Notes on a minibinder for the histidine kinase BarA

The starting design is a helical minibinder of 86 residues, set against the bacterial signal transduction histidine-protein kinase BarA. All structures and binding outcomes here are computed, and none has been measured.

Target sequence: MKVLYIDDSPLQIKLMGIFLKNNPKLELVPAQSGKEGIYKAQNEPTDIILLDMEMPEMDGEAVLKALKQSHLTSDIPVIMFTSSDEPGLEEKLVNLGAAAFLKKPHGIQALNNTITMVIDRAN

Starting design: MSLKDLLRELAEEFKDIKADEDDKVEAIFYLLEAFGVKISKYAYGELKKKVRALIEAAEKRDEKKADEAAEELVEKAMEIEKEDNQ

Predicted structure:
């Protein structure tokens, strides 16, 4: 299964690769910007999107909206990641079409369980 | 792969990735917490010192010191868990 991870931080992309290392069925596909992420989701097979909220050029909310507005990508489930404690953020993102929400830091079991749950629901 | 091996793998990226020290420290703590290390406020300072030693050794490309720093970091993390679970 192909997991598109959208995060502008090369360090965070490397760390996500480490987190997913114990699940050999998952193939991590990185994207270092919202524009690159949207392009890859539209042009390559993608089973699930992991999307960082805090990106400087195009925030994760804008990327989520763009993905959900296009028929090419609207059916791909999106898990949102943030370190923010902003009240009501999770409900807002779910209302925008996010499949799930993970606050950083999270445990590796929580990550894997959320990915599995989201993939199972999409099927 | 052991937790030490994962810490070494992450730290090896520090020589090629331009990030400030706080981001590197946060990434290592994120890895520790993701793998079940519970970090109390009383242990944070001691763990941070060992995290900084790993970062410094990796950035200097000193493989022996980086391996020693990763081992000491894992040993300290396990010591804290043992004390919490007596």
């Amino acid at each position: 299964m192909k997991v598109l991870y959208i995060d502008d931080s090369p360090l965070q992309i490397k760390l996500m690769g480490i987190f997913l290392k114990n699940n050999p069925k998952l193939e991590l596909v990185p994207a270092q910007s919202g524009k690159e992420g949207i392009y890859k989701a539209q042009n390559e097979p993608t089973d699930i999107i992991l999307l960082d909220m805090e990106m400087p050029e195009m925030d994760g909310e804008a990327v989520l909206k763009a993905l959900k507005q296009s028929h090419l990508t609207s059916d791909i489930p999106v898990i949102m990641f943030t370190s923010s404690d902003e009240p009501g953020l999770e409900e807002k993102l779910v209302n925008l079409g996010a499949a799930a929400f993970l606050k950083k830091p999270h445990g590796i079991q929580a990550l894997n369980n959320t990915i599995t749950m989201v993939i199972d629901r999409a099927n | 792969m052991s937790l030490k091996d994962l810490l070494r793998e992450l730290a090896e990226e520090f020589k090629d990735i331009k990030a400030d020290e706080d981001d590197k420290v946060e990434a290592i703590f994120y890895l520790l917490e993701a793998f079940g290390v519970k970090i109390s406020k009383y242990a944070y300072g001691e763990l941070k010192k060992k995290v900084r030693a790993l970062i410094e050794a990796a950035e200097k490309r000193d493989e022996k010191k980086a391996d020693e720093a990763a081992e000491e970091l894992v040993e300290k993390a396990m010591e804290i868990e043992k004390e919490d679970n007596q």

The binder's first two helices and their connecting loop cover a largely hydrophobic stretch of target helix. Binder Leu6 and Leu10 lie against target Ile18, Phe14 and Ile17 against target Leu11, and Tyr30 and Leu31 against target Leu15. Binder Glu9 and Glu13 form salt bridges with target Lys21 and Lys14. Binder Tyr30 and Ala34 touch target Phe19 and hydrogen-bond to target His106 and Ile108, respectively. Each step modifies the template, meaning the best design so far.

Once E9T + A34S is in the sequence, predicted affinity is about unchanged. Binder Thr9 keeps target Ile18 but gives up the salt bridge to Lys21. In helix 2, Ser34 lies against target Phe19, Gly107 and Ile108 without the backbone hydrogen bond. Added contacts may offset these losses, and the template stays.

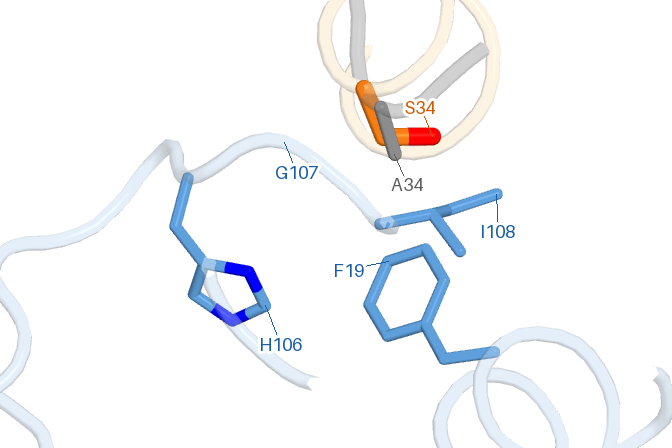
A34S beside target Phe19, Gly107 and Ile108, with the old side chain gray, the new one orange and target residues blue. In every panel, a dashed line is a polar contact in that particular model; only those that persist from model to model count as bonds in the text.

Step 2 concerns L6I + L10Y + A34V, and predicted binding worsens sharply. The variant cannot be placed reliably on the target. Bulkier side chains at binder positions 10 and 34 might crowd target Ile18 and Phe19, but no new contacts are available to check this.

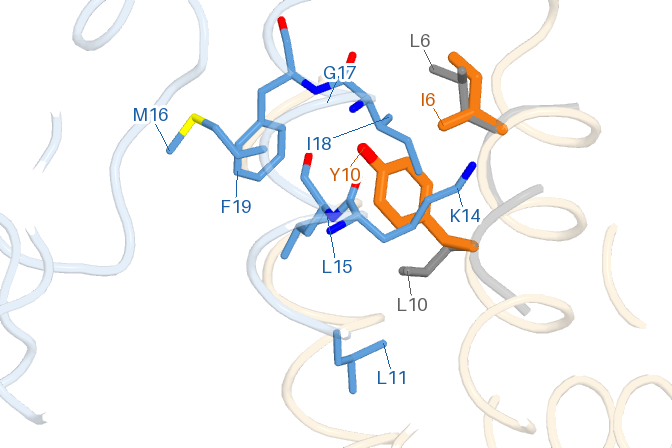
L10Y and L6I laid onto the template's pose, near target Leu15, Ile18 and Phe19.

If K24M + Y42K goes ahead, the template is predicted to remain the better binder. Binder Lys24 only grazes target Leu11, and Tyr42 in helix 3 has no lasting target contact. The variant's placement is uncertain, and the contacts do not explain the loss.

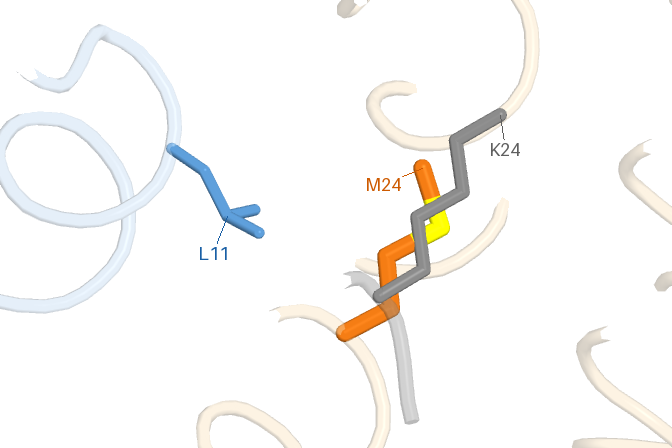
K24M beside target Leu11.

Note on E12N + F14M + I17V: predicted binding goes up. Binder Met14 retains target Leu11, while Val17 in the loop adds target Lys14 to Pro10 and Leu11. Position 12 stays off the interface. Binder Leu10 gains target Lys14 and Leu15, and Lys24 settles against Leu11, though Tyr30 loses its packing with target His106 and Ala34 its hydrogen bond. Smaller side chains may let the helices sit closer. All three replacements enter the template.

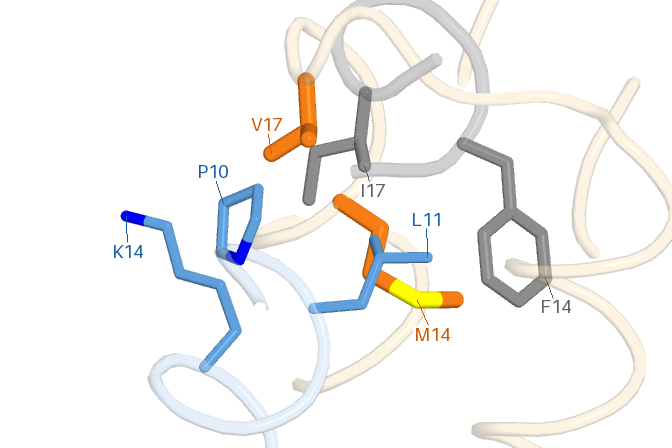
I17V and F14M beside target Pro10, Leu11 and Lys14.

With L6M + E33R in the sequence, affinity is predicted to be higher. Binder Leu6 touched target Ile18, and the longer, flexible Met6 reaches Ile108 as well. Arg33 meets target Pro105 as Glu33 did, while binder Leu31 loses target Ile18. Bridging two hydrophobic residues plausibly helps, although neither replacement is isolated. Both are carried forward.

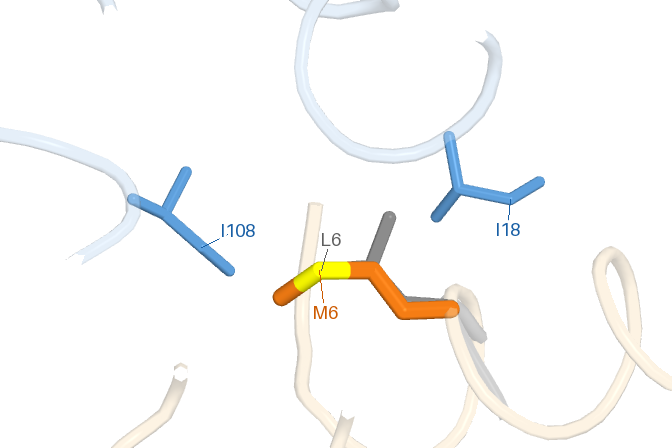
L6M beside target Ile18 and Ile108.

Step 6 brings M1S + A34S, and predicted binding roughly holds. Serine at the binder's N-terminus drops the contacts of Met1 with target Lys21 and Asn22, and Ser34 touches target Phe19 as alanine did. The terminal contacts seem dispensable, and serine again appears small enough for position 34. The template is unchanged.

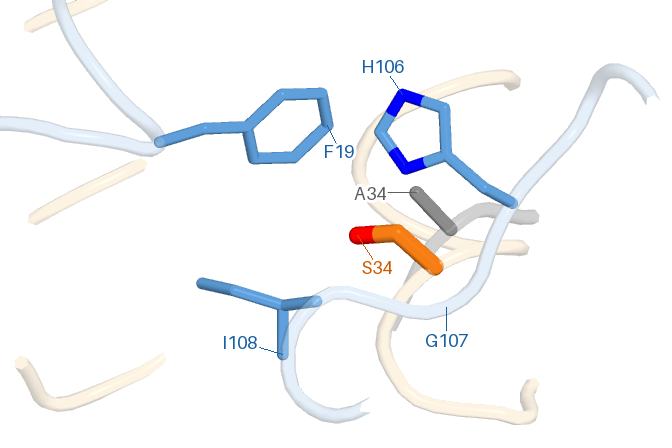
A34S beside target Phe19, His106 and Ile108.

If E9Q + R33E is applied, the template is expected to bind better than the variant. Neutral Gln9 keeps target Ile18 but loses the contact and salt bridge with Lys21, and the restored Glu33 only brushes target Pro105. Either could matter, and since Thr9 lost the same bridge without a net cost, the charge alone is an uncertain explanation.

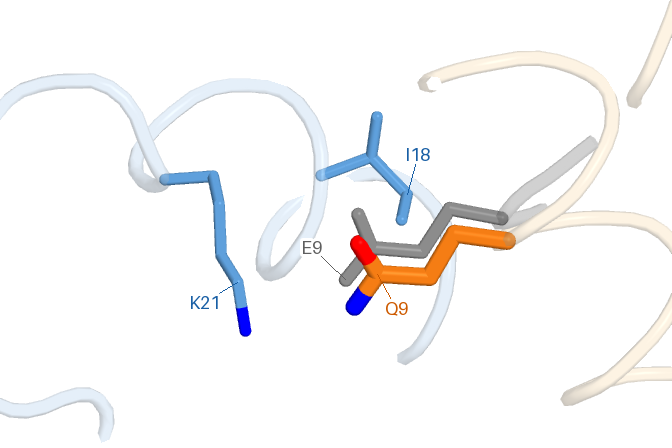
E9Q beside target Ile18 and Lys21.

Note on K24F + L31Y: predicted binding goes down steeply. In the template, these helix 2 residues rest against target Leu11 and Phe19, respectively. The variant finds no dependable placement, so a lack of room for aromatic rings is only a guess.

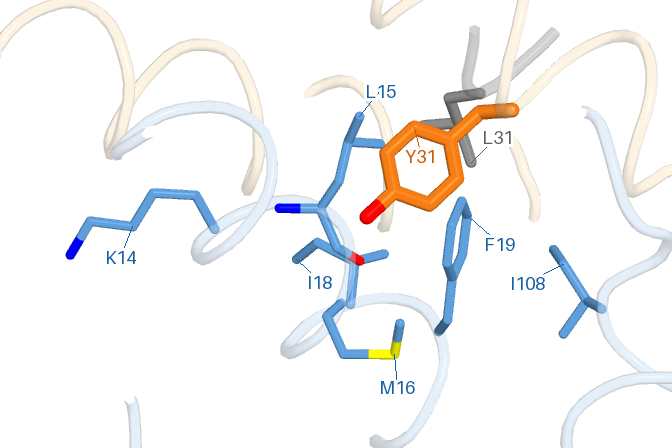
L31Y laid onto the template's pose, near target Leu15, Ile18 and Phe19.

Once L10K + A34I is in place, predicted affinity is far lower. Binder Leu10 covered target Lys14, Leu15 and Ile18, where a lysine would bring positive charge to a mostly nonpolar surface. Isoleucine also needs more room than Ala34 beside target Phe19. Both explanations are tentative, as no reliable complex emerges.

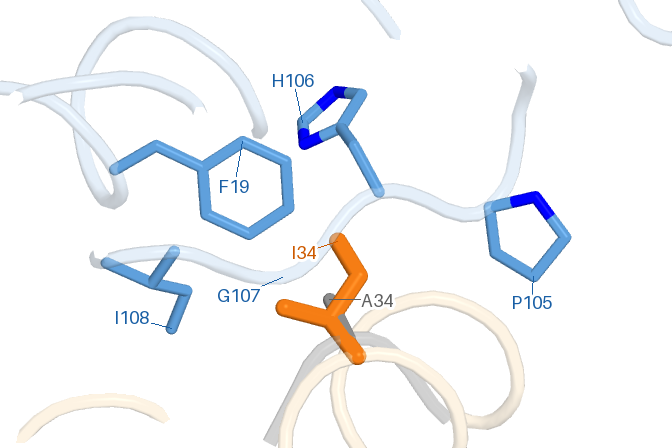
A34I laid onto the template's pose, near target Phe19, Gly107 and Ile108.

Step 10 concerns E9D + M14F, and predicted binding worsens. The shorter Asp9 preserves the salt bridge to target Lys21 but no longer nestles against it or Ile18. The restored Phe14 touches target Lys14 as well as Leu11. Lost packing or a less adaptable ring could be responsible.

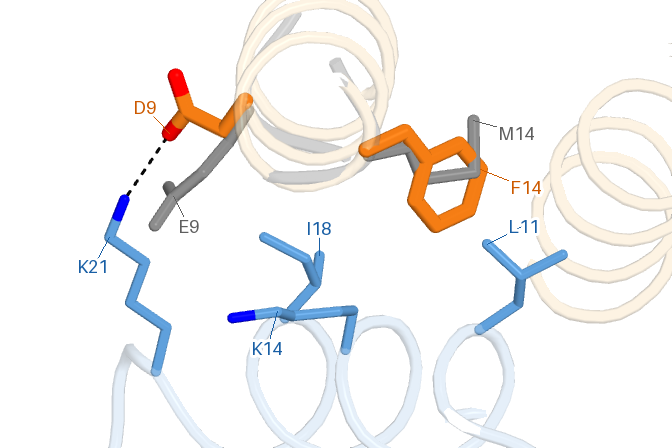
E9D and M14F beside target Leu11, Lys14, Ile18 and Lys21.

If M1Q + K50Y goes ahead, the template is predicted to be outperformed. Binder Gln1 only skims target Ile18, Lys21 and Asn22, whereas Met1 rested against the last two. Position 50 in helix 3 has no persistent target contact before or after. The contacts do not account for the gain, and both replacements join the template.

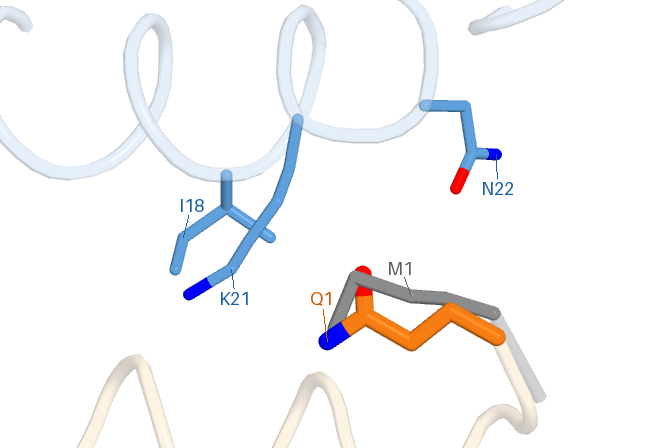
M1Q beside target Ile18, Lys21 and Asn22.

Note on K24V + L31M: predicted binding falls by a large margin. Binder Met31 extends from target Phe19 to Leu15 and Ile18, but the short Val24 hardly reaches target Leu11. Binder Leu10 also loses target Lys14, and Met14 loses Leu11. The extra reach at one position may come at the expense of fit along helix 1.

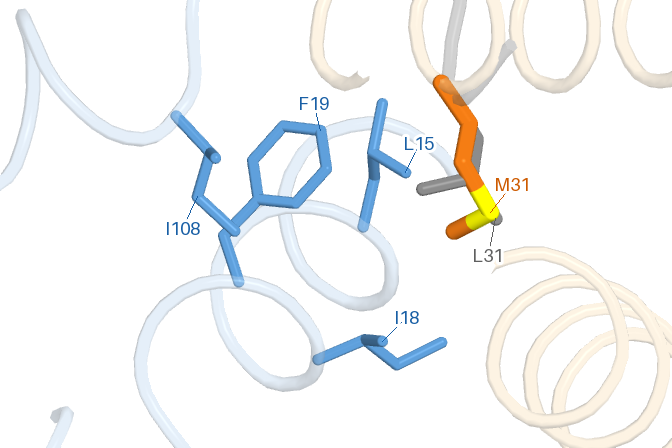
L31M beside target Leu15, Ile18 and Phe19.

With M6Y + F35Y in the sequence, predicted affinity is much the same. Binder Tyr6 keeps target Ile18 and Ile108 and hydrogen-bonds to Asn22, as binder Gln1 now does too. Position 35 remains in faint contact with target Ile108. A ring seems able to do methionine's job, but the added hydrogen bonds bring no clear benefit and the template stays.

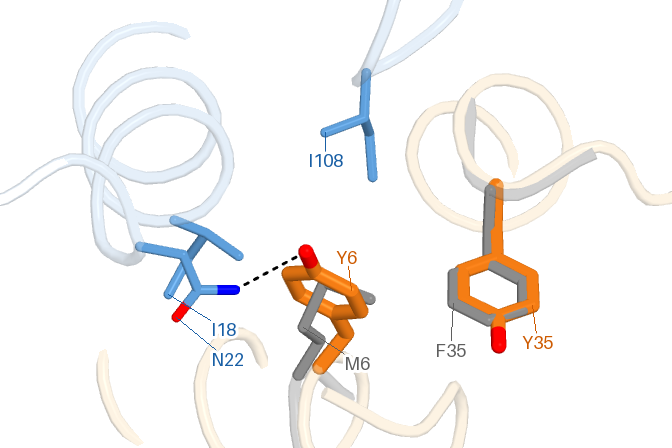
M6Y and F35Y beside target Ile18, Asn22 and Ile108.

Step 14 brings L10F + L31Q, and predicted binding worsens greatly. The binder adopts a different pose. Phe10 leaves target Lys14, Leu15 and Ile18 for Phe19 and Ile108, while polar Gln31 trades target Phe19 for a hydrogen bond to the His106 backbone. The leucine pair probably helps set the original alignment.

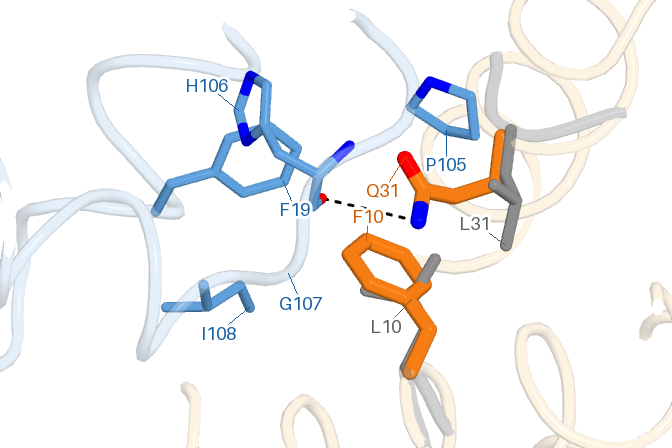
L10F and L31Q with the old binder laid onto the new pose, near target Phe19, His106 and Ile108.

If E13V + L31V is applied, the template is predicted to be by far the better binder. Val13 in helix 1 still touches target Lys14 but cannot form a salt bridge. Val31, shorter than leucine, only grazes target Leu15 and Phe19. Binder Met6 gains target Phe19 while Leu10 loses Lys14. Lost charge pairing and looser packing may both contribute.

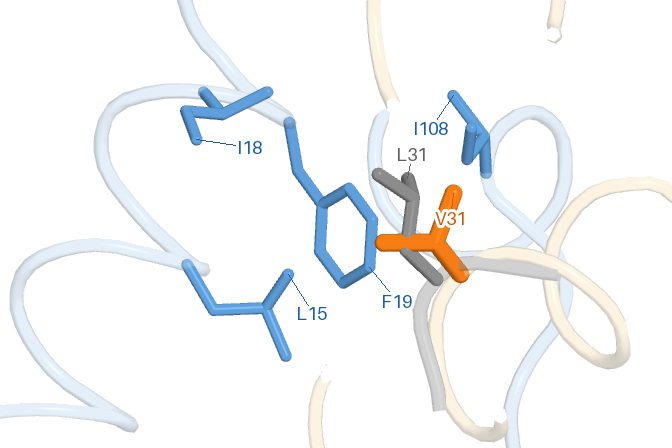
L31V beside target Leu15, Ile18 and Phe19.

Note on M6I + Y30M: predicted binding goes down. Binder Ile6 loses target Ile108 and scarcely meets Ile18. In the template, Tyr30 spans target Leu15, Phe19, Pro105 and His106 and hydrogen-bonds to the histidine, whereas Met30 touches only Gln12 and Leu15. Binder Leu31 and Phe35 gain contact with target Leu15 and Ile108, apparently too little to compensate.

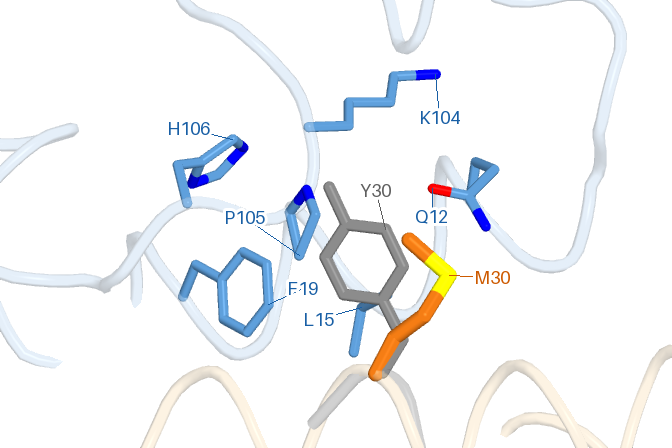
Y30M beside target Gln12, Leu15, Phe19, Pro105 and His106.

Once L10F + E13D + L31M is in the sequence, predicted affinity is much lower. Binder Phe10 keeps leucine's partners this time, but Asp13 touches target Lys14 without a salt bridge, perhaps being too short. Met31 shifts from target Phe19 to Leu15. Binder Met6 loses target Ile108, while Phe35 gains it and Phe19, and Ala27 gains Leu11. The interface seems to rearrange into a poorer fit.

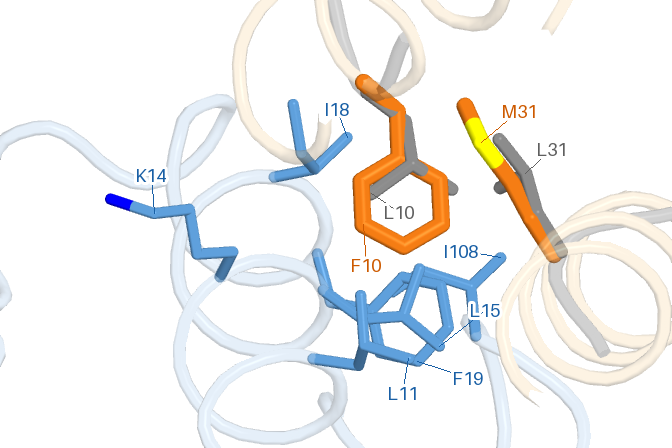
L10F and L31M beside target Lys14, Leu15, Ile18 and Phe19.

Step 18 concerns E9D + D16E + D20S, and predicted binding about holds, so the template stays. Binder Asp9 again keeps the bridge to target Lys21 while losing its packing, and loop positions 16 and 20 remain off the interface. This hints that M14F drove the loss in step 10, though the accompanying replacements prevent a firm assignment.

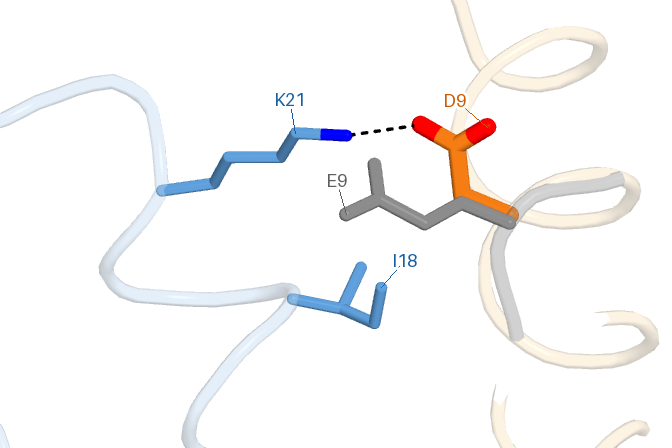
E9D beside target Ile18 and Lys21.

The best design is the template from step 11, carrying M1Q + L6M + E12N + F14M + I17V + E33R + K50Y. It is predicted to bind far better than the start, with a confidently modelled interface that includes the hydrogen bonds of binder Tyr30 and Ala34.

Final design: QSLKDMLRELANEMKDVKADEDDKVEAIFYLLRAFGVKISKYAYGELKKYVRALIEAAEKRDEKKADEAAEELVEKAMEIEKEDNQ

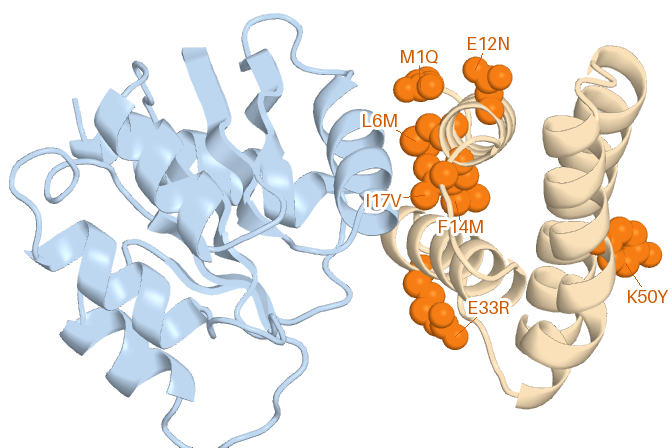
The final complex, with the target pale blue, the binder pale orange and side chains that differ from the start as orange spheres.

The predictions favor closely fitted hydrophobic side chains over target Leu11, Leu15, Ile18 and Phe19. Leucine suits binder positions 10 and 31, since every variant replacing either is predicted to bind far worse, although always with other replacements present. Position 6 favors a side chain reaching both target Ile18 and Ile108, such as methionine or tyrosine. Met14, Val17 and Lys24 form the favored cover for target Leu11, and Tyr30 links the target's helix to its His106 loop.

At the rim, the predictions favor binder Glu13 paired with target Lys14, while position 9, opposite target Lys21, is more forgiving. Position 34 appears best kept small, as alanine or serine. The changes to avoid, on this computed evidence, are aromatic, polar or differently shaped substitutes for the two leucines, branched residues at 34, and loss of Lys24, Tyr30 or the Glu13 salt bridge.